The binder covers a surface of the target, a DUF503 domain-containing protein from Bacillota, made up of a helix (Asp67 to Glu78), the strand that follows it (Glu84 to Gln92), and a neighbouring patch from His11 to His16. This surface mixes acidic side chains with nonpolar ones such as Ile85, Val86, Leu88 and Val90.

Target sequence: MTVSVITVKLHAPWVHSLKGKRKIVRSLCEKLINKFHVSVIESGAQDVHQTIIISIAFLSNNTAIADSTCEAIGAFIEQSTDAEIVDLTVEQR

Starting binder, a 125-residue nanobody: EVQLVESGGGLVQPGGSLRLSCAASGVDSSNSSMGWFRQAPGKGREFVATHRERPDGDRTNYADSVKGRFTISRDNAGNSVYLQMNSLRAEDTAVYYCLFLPNFRGLGSGTYSYWGQGTQVTVSS

Residues are numbered sequentially along each chain, not by an antibody convention. All structures and binding outcomes are computed, and none has been measured. Each variant makes one edit to the parent sequence, the best design up to that point, and is compared with it.

## Variant 1: Arg52Ser

When Arg52Ser is introduced in CDR2, the predicted complex is about as tight as before. Arg52 packs against target Glu78 and forms a salt bridge with it, whereas serine hydrogen-bonds to target Glu84. Binder Arg54 gains a salt bridge to Glu84 and hydrogen bonds to the target backbone, which may compensate. The edit is not kept.

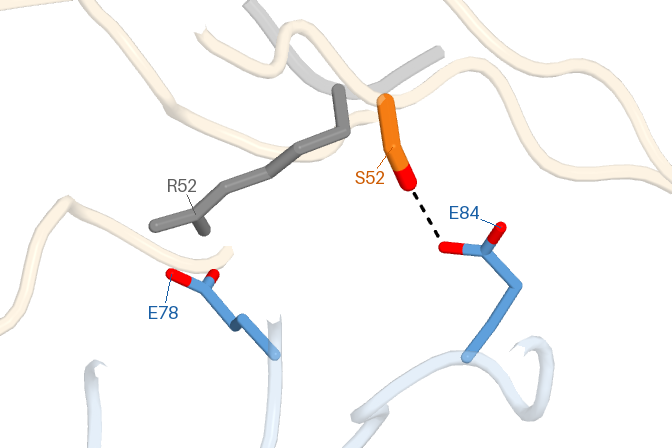
Arg52Ser with target Glu78 and Glu84, showing the old side chain in gray, the new one in orange and target residues in blue. Throughout, dashed lines are the polar contacts of just the one model drawn; a bond that most other predictions lack is treated as absent in the text.

## Variant 2: Leu101Ile

For Leu101Ile in CDR3, predicted binding is much higher. Leucine rests on target Ile85 and Asp87; isoleucine keeps Ile85 and exchanges the acidic neighbour for nonpolar Val86. Binder Thr50 also gains contact with target Glu84. Branching nearer the backbone probably fits this hydrophobic stretch better. This variant becomes the parent sequence.

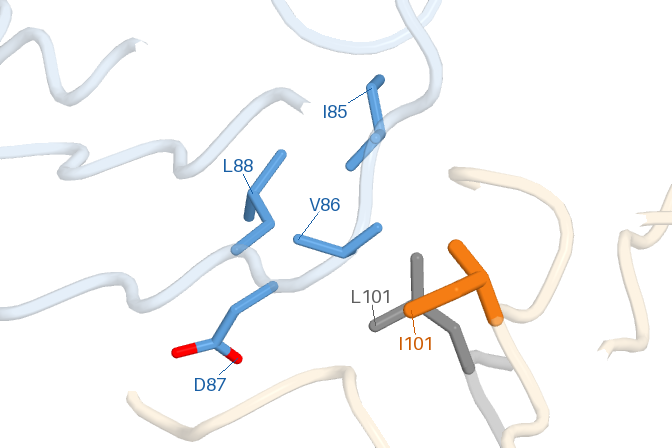
Leu101Ile with target Ile85, Val86, Asp87 and Leu88.

## Variant 3: Phe104Val

Compared with the parent sequence, the CDR3 variant Phe104Val ranks far lower for predicted binding. The phenyl ring spans target Gly74 on the helix and Ile85 and Leu88 on the strand. Valine reaches only Gly74, and binder Leu107 loses its helix contacts. Valine appears too small to bridge helix and strand, and Phe104 stays.

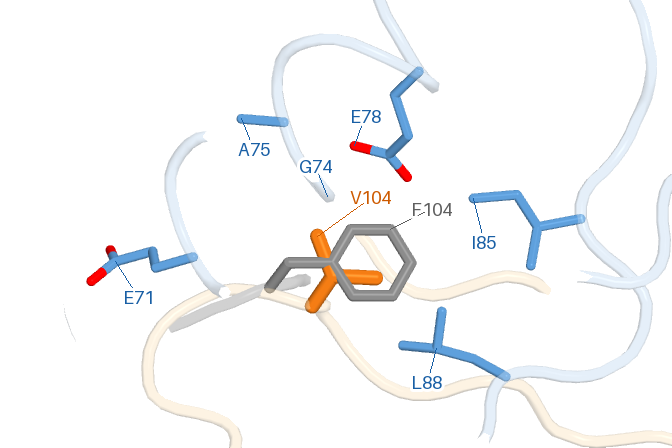
Phe104Val with target Glu71, Gly74, Ala75, Glu78, Ile85 and Leu88.

## Variant 4: Leu107Gly

The computed change in binding for Leu107Gly in CDR3 is negligible. Leucine lies against target Cys70 and Glu71, while glycine only grazes Asp67. Binder Phe104 shifts from Gly74 and Ile85 onto Cys70, Glu71 and Val90, perhaps covering the vacated surface. The parent sequence is unchanged.

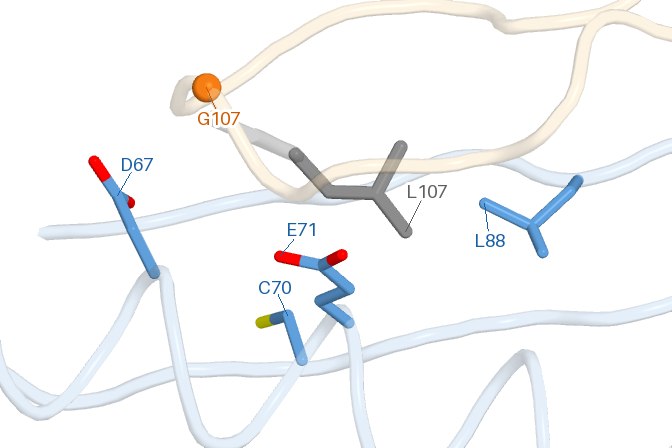
Leu107Gly with target Asp67, Cys70, Glu71 and Leu88.

## Variant 5: Leu107Met

Leu107Met is expected to leave complex formation essentially unaffected. Flexible methionine keeps target Cys70 and trades Glu71 for Leu88, while binder Phe104 adds contact with target Glu78. Together with the glycine result, this suggests a tolerant position. Leu107 is retained.

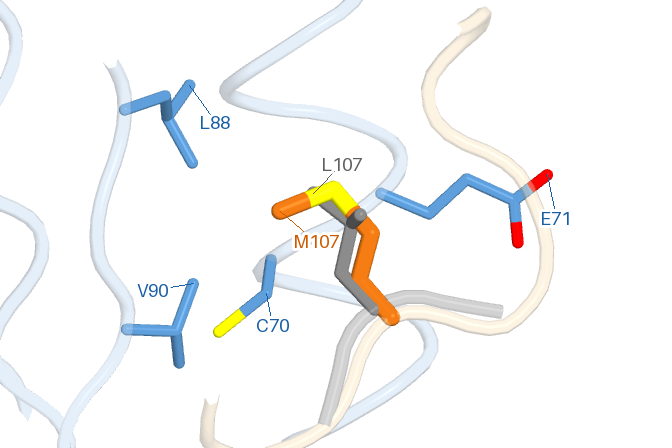
Leu107Met with target Cys70, Glu71, Leu88 and Val90.

## Variant 6: Ser113Asn

With Ser113Asn in CDR3, the modelled complex is much weaker. The serine hydrogen-bonds to target Asp87; asparagine still touches that residue but makes no such bond. Binder Arg105 gains a salt bridge to target Glu71, while Arg52, Asn61 and Gly106 lose contacts. The longer amide is probably poorly placed for the carboxylate. The edit is dropped.

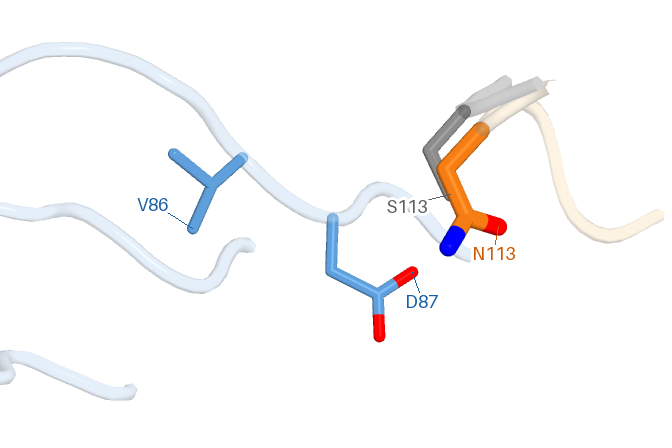
Ser113Asn with target Val86 and Asp87.

## Variant 7: Thr50Ile

For Thr50Ile in CDR2, predicted binding holds steady. Both side chains pack against target Glu84, and binder Phe104 gains contact with target Glu78. Isoleucine shares threonine's beta-branched shape, so the hydroxyl seems dispensable. Thr50 remains.

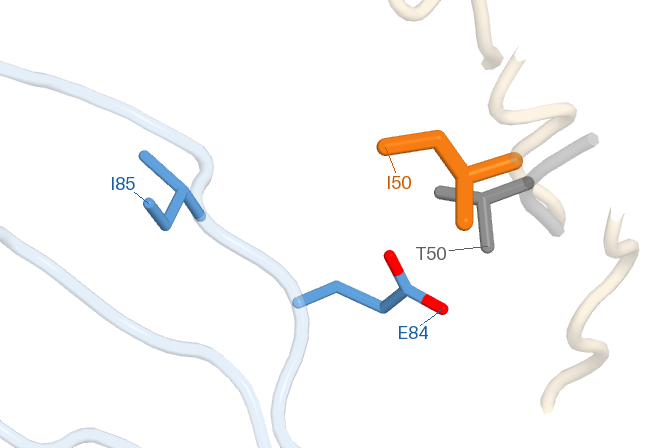
Thr50Ile with target Glu84 and Ile85.

## Variant 8: Arg52Tyr

The Arg52Tyr variant ranks below the parent sequence for predicted binding. In this parent, Arg52 packs on target Glu78 and forms a salt bridge with Glu84. Tyrosine keeps the packing but replaces the bridge with a hydrogen bond. Binder Arg105 and Thr111 gain contacts, while Asn61, Gly106 and Leu107 lose some. Serine was tolerated in the starting design, so the ring's bulk may matter beyond the lost charge. Arg52 stays.

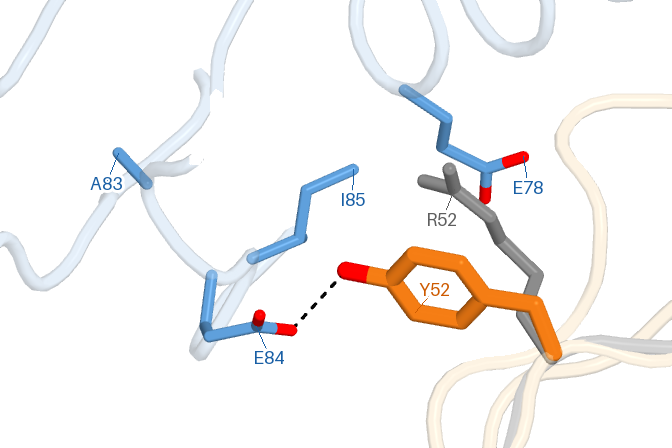
Arg52Tyr with target Glu78, Ala83, Glu84 and Ile85, with the old binder laid onto the new pose.

## Variant 9: Gly110Leu

The predicted effect of Gly110Leu in CDR3 is a large decrease in binding. Gly110 makes a main-chain hydrogen bond with target Val90. The variant cannot be placed reliably on the target, so its contacts are unknown. A side chain may crowd this close approach or disfavor a conformation open to glycine. The edit is discarded.

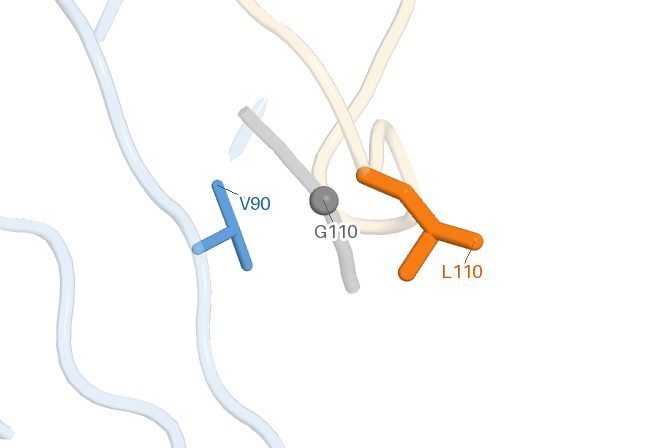
Gly110Leu with target Val90, with the variant laid onto the earlier design's pose.

## Variant 10: Glu53Ile

Glu53Ile in CDR2 is predicted to favor complex formation. The glutamate has no consistent target contact, and isoleucine only brushes target Glu78, so direct contacts do not explain the gain. Removing a negative charge near an acidic surface is one possible cause. The edit is carried forward.

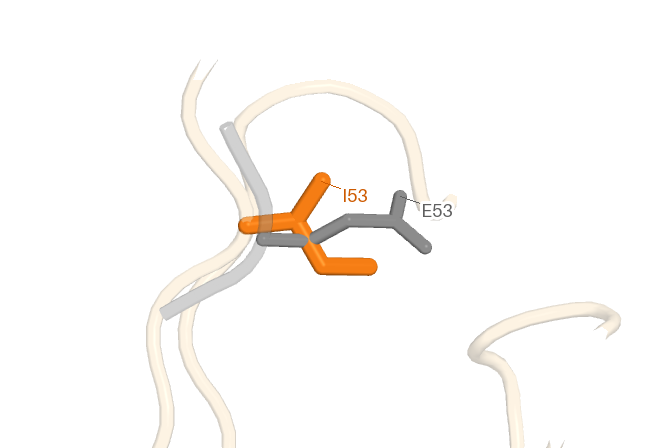
Glu53Ile, with no target residue close enough to be drawn.

## Variant 11: Tyr112Val

When Tyr112Val is introduced in CDR3, the predicted complex is far weaker. Tyr112 forms a backbone hydrogen bond with target Leu88 and lies across Leu88 and Val90. Valine preserves the bond and the Leu88 contact but misses Val90. A new hydrogen bond from binder Thr111 to target Thr89 apparently cannot replace the ring's coverage. Tyr112 is retained.

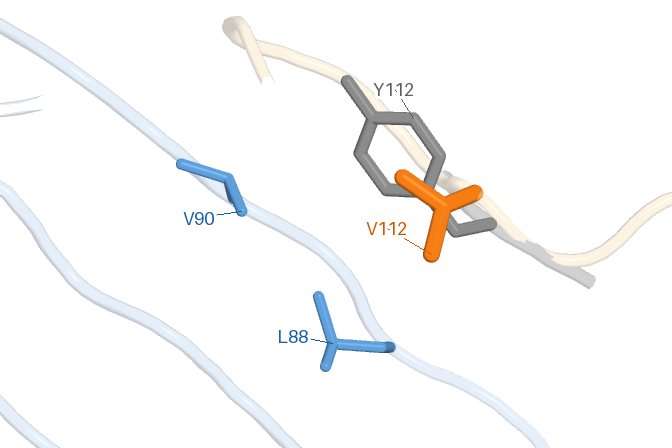
Tyr112Val with target Leu88 and Val90.

## Variant 12: Ser33Ala

For Ser33Ala in CDR1, computed binding is higher. Either residue makes only marginal contact with target Glu84. Elsewhere, binder Arg54 and Arg59 gain salt bridges to target Glu78, and Arg59 bonds to the Thr81 backbone, while Asn61 lets go of Glu84 and Leu107 of Glu71. The benefit is probably indirect, through repositioning of CDR2. The edit joins the parent sequence.

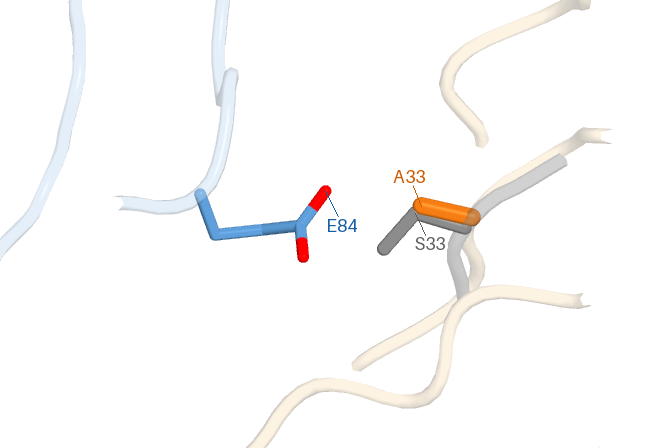
Ser33Ala with target Glu84.

## Variant 13: Thr111Pro

Against the parent sequence, the CDR3 variant Thr111Pro ranks far lower for predicted binding. Thr111 only skims target Asp87, Leu88 and Thr89, and the variant yields no trustworthy bound arrangement. Proline restricts the backbone and may distort the pairing of binder Gly110 and Tyr112 with the target strand. It is not kept.

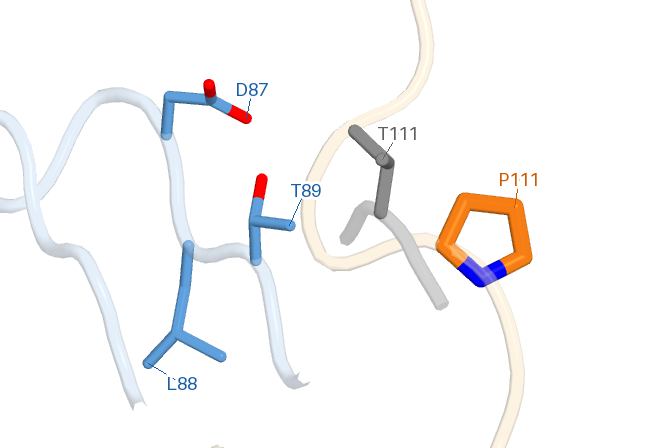
Thr111Pro with target Asp87, Leu88 and Thr89, with the variant laid onto the earlier design's pose.

## Variant 14: Ser113Val

The modelled change for Ser113Val is a steep drop in binding. Valine touches target Asp87 but has no hydroxyl to bond with it. Binder Leu99 also loses target Val86, and Ile101 loses Ile85, suggesting that the extra bulk disturbs nearby packing. Ser113 stays.

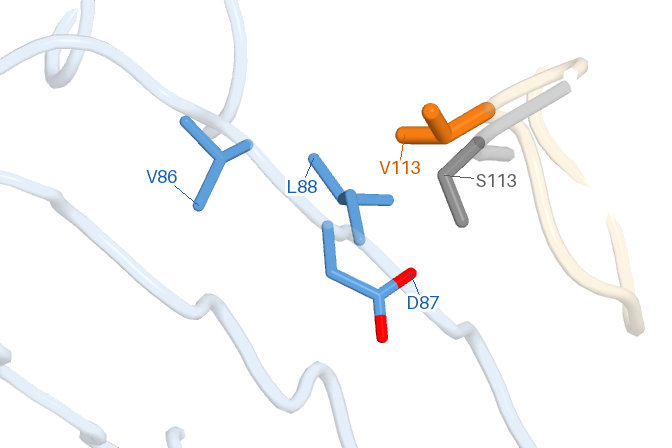
Ser113Val with target Val86, Asp87 and Leu88.

## Variant 15: Thr50Leu

Thr50Leu is expected to strongly disfavor complex formation. Leucine, like threonine, contacts target Glu84. Binder Asn61 and Leu107 regain contacts, but Arg59 loses its salt bridge to target Glu78 and its bond to Thr81. Isoleucine was tolerated in an earlier parent, so leucine's shape is a likelier cause than its hydrophobicity. The edit is dropped.

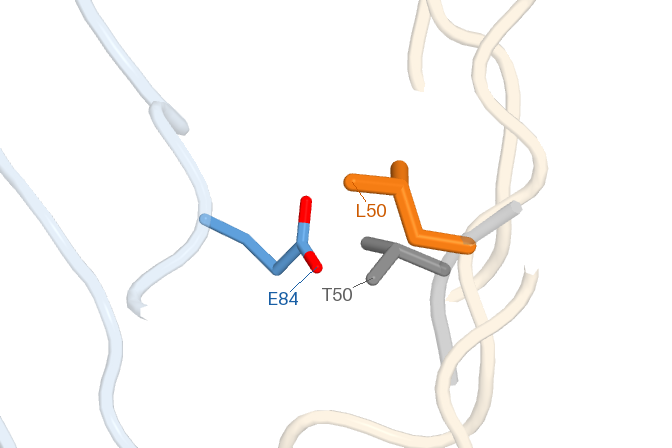
Thr50Leu with target Glu84.

## Variant 16: Phe104Arg

With Phe104Arg, the computed complex is much weaker. Phenylalanine here covers target Gly74, Ala75, Glu78, Ile85 and Leu88. Arginine keeps only Leu88 and adds a hydrogen bond to the Cys70 backbone, forming no salt bridge despite the nearby acids. As with valine, lost nonpolar packing is the likely cost. Phe104 remains.

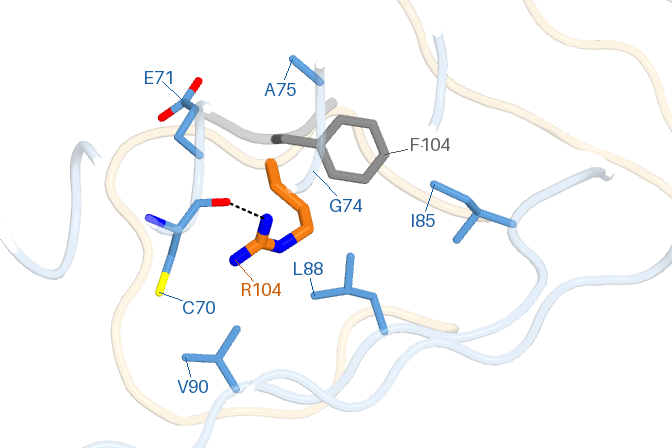
Phe104Arg with target Cys70, Glu71, Gly74, Ala75, Ile85, Leu88 and Val90.

## Variant 17: Ser113Leu

For Ser113Leu, predicted binding is much lower. Leucine spreads over target Val86, Asp87 and Leu88 but gives up the Asp87 hydrogen bond. Binder Ile101 loses its packing on the strand, and Arg59 its salt bridge to target Glu84. Every replacement tried at 113 is larger than serine and lacks that bond, so both size and bonding may matter. The edit is not kept.

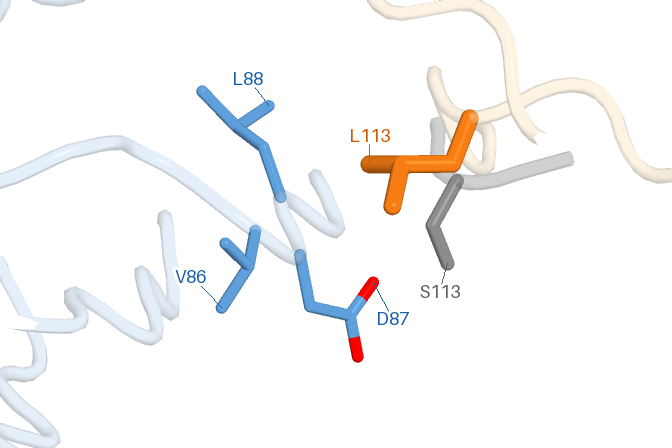
Ser113Leu with target Val86, Asp87 and Leu88.

## Final design and target preferences

The best design is variant 12, which carries Ser33Ala, Glu53Ile and Leu101Ile. Its predicted binding is far better than that of the starting design, and its interface is modelled with confidence.

Final sequence: EVQLVESGGGLVQPGGSLRLSCAASGVDSSNSAMGWFRQAPGKGREFVATHRIRPDGDRTNYADSVKGRFTISRDNAGNSVYLQMNSLRAEDTAVYYCLFIPNFRGLGSGTYSYWGQGTQVTVSS

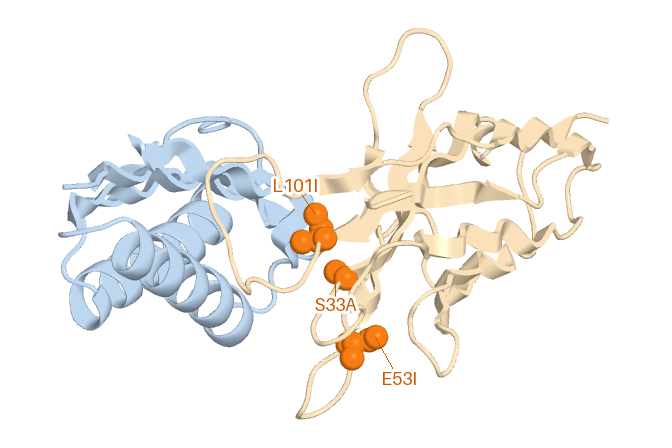
The whole final complex, with the target in pale blue, the binder in pale orange and side chains that differ from the start as orange spheres.

The predictions favor a CDR3 that pairs with the target strand and covers its nonpolar side chains. In the binder, that means isoleucine at 101 against target Ile85 and Val86, phenylalanine at 104 between helix and strand, glycine at 110 beside Val90, tyrosine at 112 over Leu88 and Val90, and a small hydrogen-bonding serine at 113 for Asp87. Around target Glu78 and Glu84, the favored design presents arginines at 52, 54 and 59, supported by alanine at 33, an uncharged residue at 53 and a beta-branched one at 50. Position 107 appears permissive.

The predictions argue against replacing the aromatic rings at 104 and 112, enlarging 110 or 113, and placing proline at 111, leucine at 50 or tyrosine at 52.